The target is glutaredoxin 3 from a flowering plant (Pentapetalae), possibly a single domain: MRKRLSTAELRTMVEEKAVVVVTRRGCCMTFVVRRLLQCVGADPAVRELEEAHVDDLGHHLAESGVMLQLPAVFVGGRWFGGTERVIATLVAEELRPLLKKAGALWL

The starting binder is a nanobody, our first reference: EVQLVESGGGVVQPGGSLRLSCAASGFTFGFSRMYWYRQAAGIERELIASITYSGSTNYVDSVKGRFTISRDNSENTMYLQMNSLRAEDTGLYYCAAGFPFSPVDDPDYWGQGTLVTVSS

The site centers on the target's strand R78–F80 and the loop before it, flanked by helices bearing R11, E15, L57 and R85. The binder's CDR3 pairs with this strand, while CDR1 and CDR2 reach R11. Numbering runs sequentially along each chain, following no antibody scheme. All structures here are models, and the binding effects estimated from them await experimental testing.

What does Y53→F do in CDR2? Predicted binding stays about the same, and we keep the reference. Either ring rests against target R11 and E15, so the hydroxyl seems dispensable, although some contacts shift elsewhere.

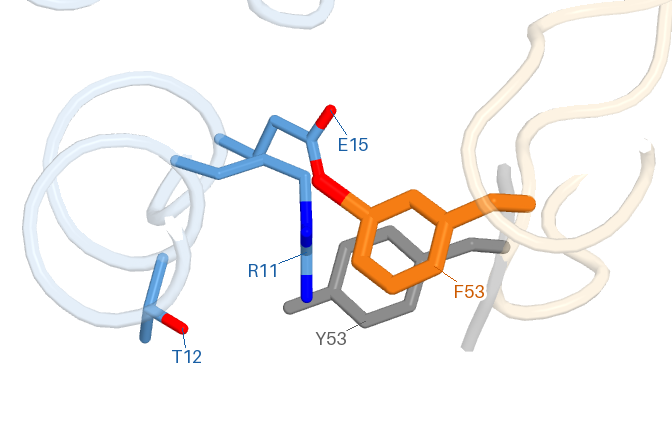
Y53→F beside target R11, T12 and E15, with the old side chain gray, the new one orange and target residues blue. These views use one predicted model apiece and draw its polar contacts as dashes; the text goes by what most predictions agree on, which may be fewer bonds.

How about R33→W + F99→D + P100→E? This variant is predicted to bind worse and cannot be placed reliably. In the reference, binder R33 touches target G76, F99 grazes target R78, and P100 lies against target R11. Acids might suit those arginines, but the added bulk or the loss of proline's rigidity may outweigh that.

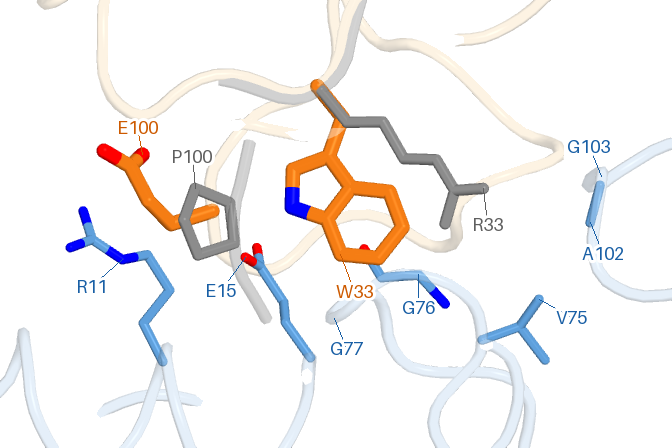
R33→W + P100→E, overlaid on the earlier pose, near target R11 and G76.

What follows from D106→H in CDR3? It is predicted to bind better and becomes the reference. Both residues hydrogen-bond to target R78 through their backbone, so the contacts do not explain the gain.

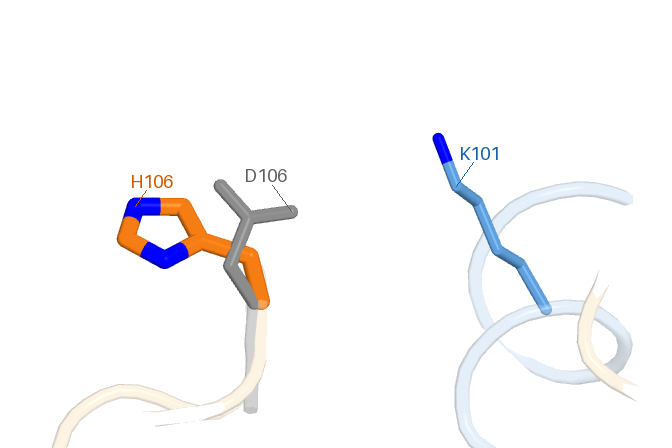
D106→H near target K101.

Suppose we add F31→Y + Y53→F + P107→R? Predicted binding is worse, with no dependable pose. The original rings both meet target R11, and binder P107 brushes target R78. Since Y53→F alone makes little difference earlier, suspicion falls on the new hydroxyl at 31 or on placing arginine near arginine.

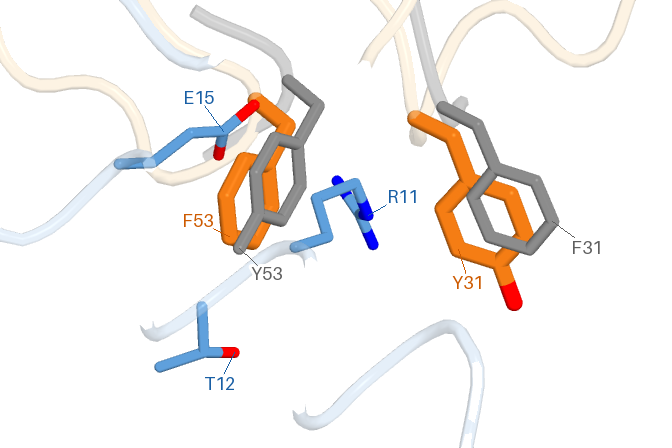
F31→Y + Y53→F beside target R11 and E15.

Where does Y59→F + S102→M + D105→Y take us? The variant is predicted to bind worse, and its placement is uncertain. Binder Y59 only skims target W106, but S102 hydrogen-bonds to target R78 and D105 forms a salt bridge with target R85. Losing that serine hydroxyl and that charge is a plausible cost.

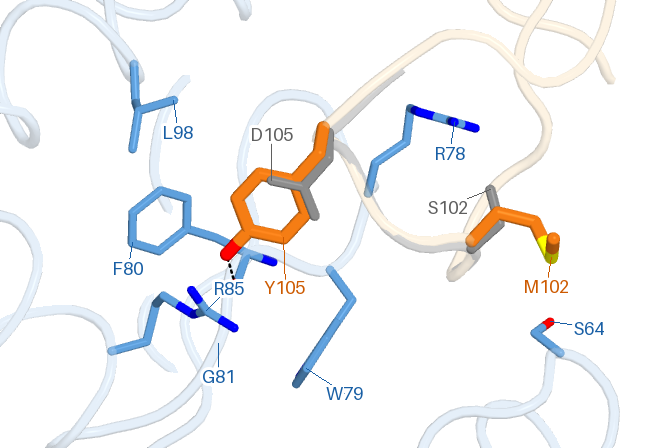
S102→M + D105→Y near target R78, W79 and R85.

And Y59→E + F101→Q + P103→R? Predicted binding is far worse, and no clear pose emerges. In the reference, F101 nestles among target L10, R11, V14, L57, H60 and L61, while P103 lies on target V66 and W79. Polar replacements probably suit these largely hydrophobic surfaces poorly, though the mutations cannot be judged separately.

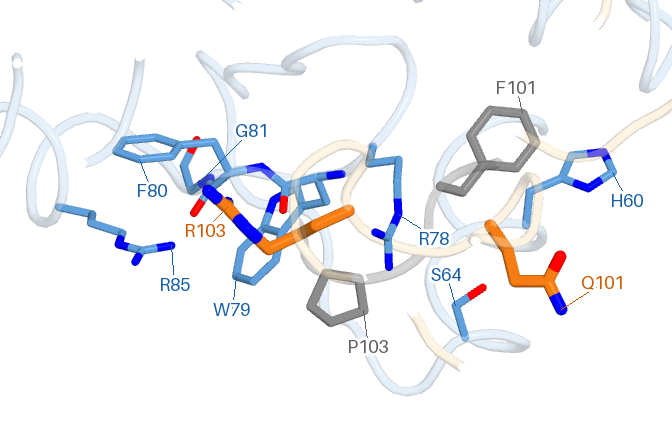
F101→Q + P103→R, overlaid on the earlier pose, near target H60, R78 and W79.

What happens with Y53→R + P100→L + V104→A? It is predicted to bind far worse, leaving only the old contacts as a guide. Binder Y53 and P100 both lean on target R11, and V104 fits against target V75, R78, W79 and F80. Alanine may leave a gap and leucine may loosen CDR3, but no mutation is isolated.

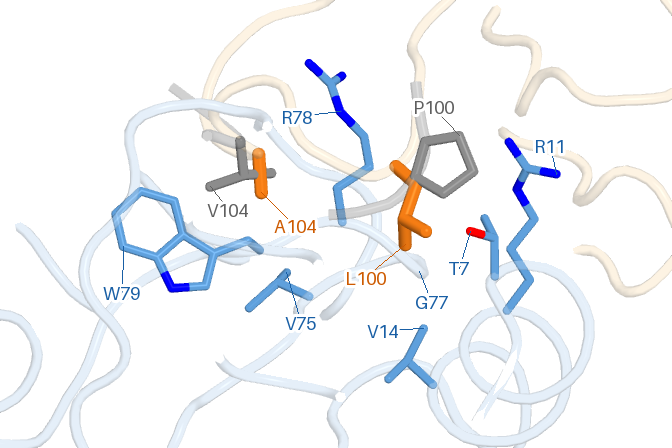
P100→L + V104→A near target R11, V75 and W79.

What about V104→D alone? This is predicted to bind far worse, without a trustworthy pose. Valine favors an extended backbone, and here it hydrogen-bonds backbone to backbone with target W79. Aspartate likely disturbs that pairing while bringing charge into a mostly nonpolar spot.

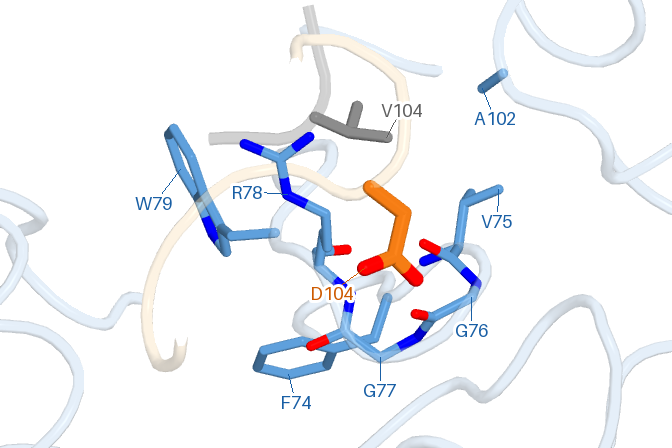
V104→D, overlaid on the earlier pose, beside target V75, R78 and W79.

How does Y53→W + N58→I + P107→D fare? Far worse binding is predicted, and the new contacts are uncertain. Binder N58 touches and hydrogen-bonds to target W106, a bond the isoleucine side chain cannot make. A larger ring by target R11 or the loss of a CDR3 proline could also contribute.

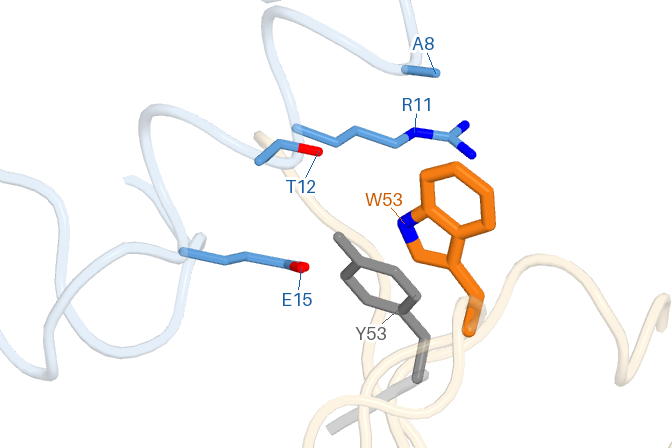
Y53→W beside target A8, R11, T12 and E15.

What should we expect from Y35→S + F101→L + P103→N? The variant is predicted to bind worse and has no settled pose. Serine is probably too short to keep binder Y35's hydrogen bond to target R78. Leucine may underfill the phenylalanine's pocket, and asparagine may sit less well than proline on target V66 and W79.

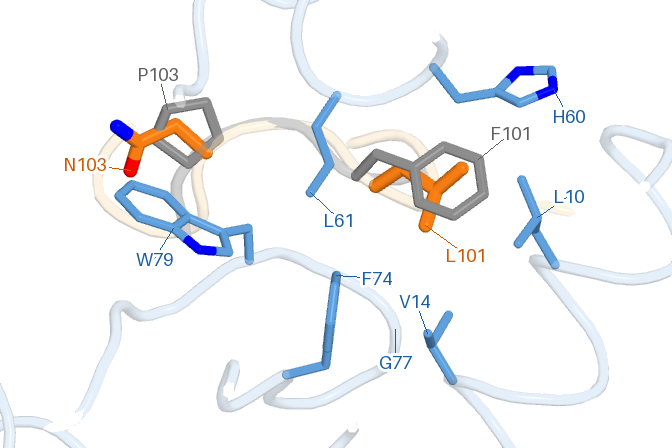
F101→L + P103→N near target L10, V14, L61 and W79.

Does V104→L change anything? Yes, it is predicted to bind far worse. No reliable structure shows why, but leucine is longer than valine and branches farther from the backbone. Together with the aspartate result, this suggests that the spot by target W79 and F80 selects for shape, and hydrophobicity alone is insufficient.

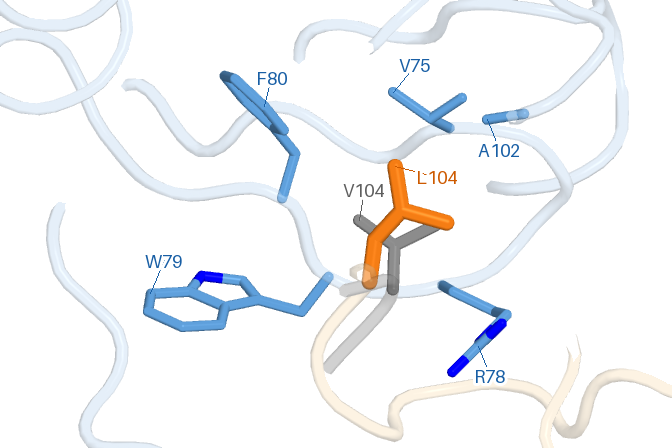
V104→L beside target V75, W79 and F80.

And S102→V, in the same loop? Predicted binding becomes far worse, with the pose in doubt. Serine hydrogen-bonds to target R78 while its backbone pairs with target W79. Valine, like the earlier methionine, lacks the hydroxyl and takes more room, so this position appears to need something small and polar.

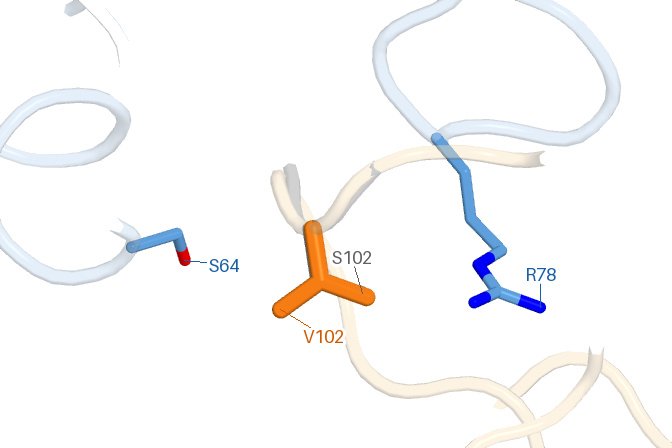
S102→V near target S64 and R78.

What does F29→D do in CDR1? It is predicted to bind better, joining D106→H in the new reference. Phenylalanine has no consistent contact, whereas aspartate touches target T7 and makes a backbone hydrogen bond to target R11. Nearby, binder G30 gains a backbone bond to target R11, and S32 bonds to target E15 and G76. Binder F31 and R33 give up contacts, so the benefit may come from the whole loop resettling.

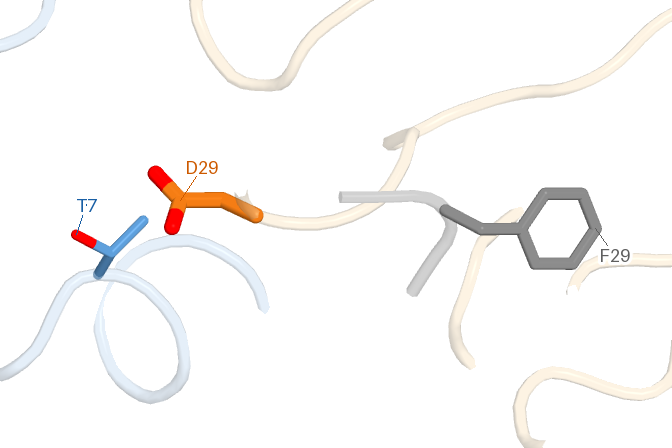
F29→D near target T7, with the old binder overlaid on the new pose.

What comes of D29→F + S32→N + R33→E? This variant is predicted to bind far worse and cannot be positioned with confidence. It reverses the last gain, replaces the serine bonded to target E15 and G76, and flips a charge lying loosely by target V75 and A102. The reversal probably explains part of the loss.

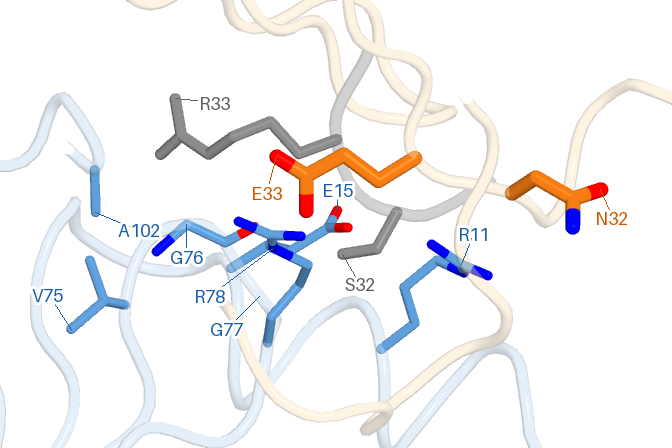
S32→N + R33→E near target E15, G76 and A102.

How does Y53→W behave on its own? It is predicted to bind about equally well, so the reference stands. Tryptophan lies against target R11 just as tyrosine does, suggesting that the choice of aromatic ring matters little here.

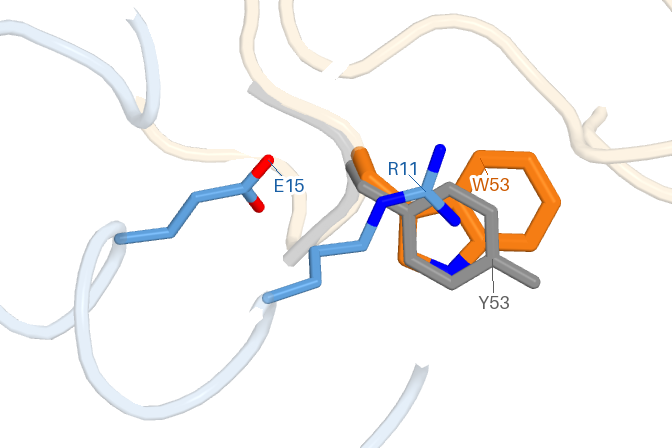
Y53→W beside target R11 and E15.

What if we make Y53→R + S56→T + F99→R? The variant is predicted to bind far better and becomes the reference. Binder R53 still rests on target R11, despite their like charges, and adds a salt bridge to target E15. Where F99 only grazes target R78, R99 makes a backbone hydrogen bond to it and also bonds to target S64. Neither residue at 56 holds a steady contact, and CDR1 trades some hydrogen bonds for contact with target G77. The arginines' reach to polar partners is a likely explanation, but neither is tested alone, and Y53→R also appears in a much poorer variant.

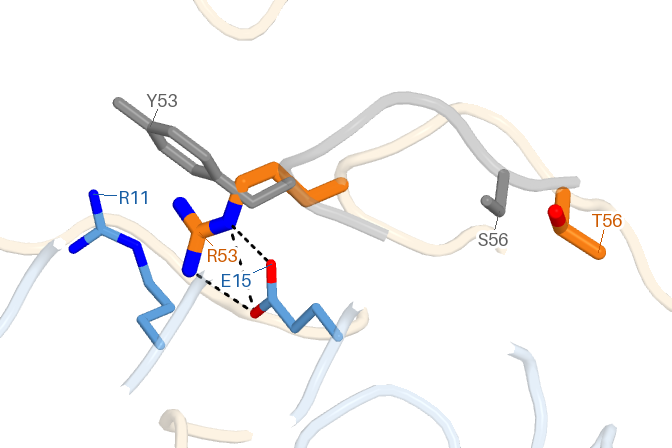
Y53→R + S56→T with target R11 and E15.

What is the effect of F101→D? Predicted binding is far worse, and no convincing pose remains. A short, charged side chain replaces the ring that sits among target L10, V14, L57 and L61. As the glutamine and leucine variants also suggest, this pocket seems to need a large hydrophobic ring.

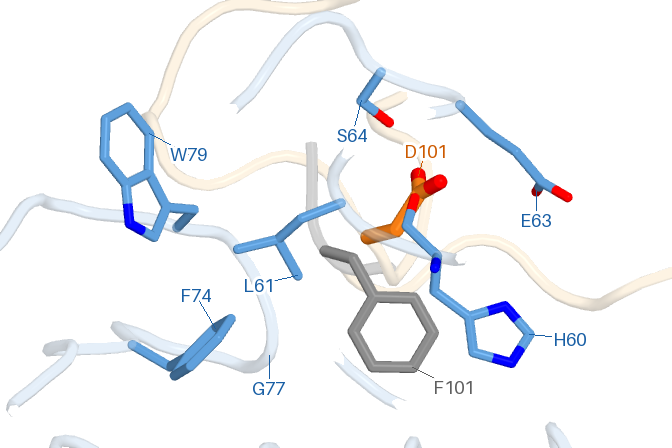
F101→D, overlaid on the earlier pose, near target H60, L61 and F74.

The best design carries F29→D + Y53→R + S56→T + F99→R + D106→H. It is predicted to bind far better than the start, with moderate confidence in its modeled interface.

Its sequence is: EVQLVESGGGVVQPGGSLRLSCAASGFTDGFSRMYWYRQAAGIERELIASITRSGTTNYVDSVKGRFTISRDNSENTMYLQMNSLRAEDTGLYYCAAGRPFSPVDHPDYWGQGTLVTVSS

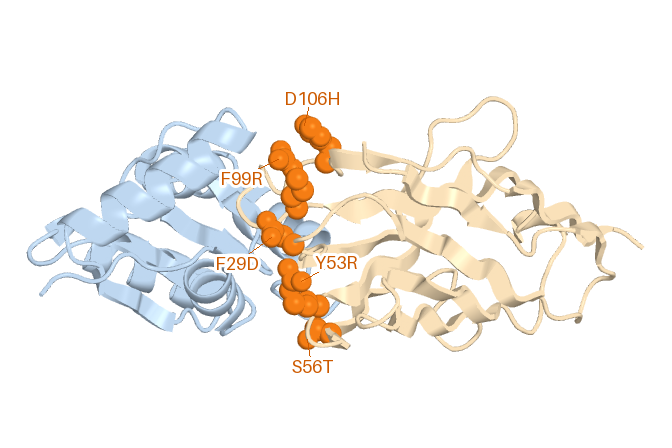
The whole final complex, with the target pale blue, the binder pale orange and side chains that differ from the start as orange spheres.

So what does this target want from a binder? The predictions favor a CDR3 paired with the target's strand, with aromatic F101 in the hydrophobic pocket, small polar S102 by target R78, and P103 and compact V104 against target W79. In the best design, acidic D105 and D108 also meet target R85 and R78. Around that core, the predictions favor aspartate at binder position 29, histidine at 106 and, as part of one combination, arginines at 53 and 99 that reach target E15 and S64. They argue against acids at 101 or 104, a longer side chain at 104, and a hydrophobic replacement for S102.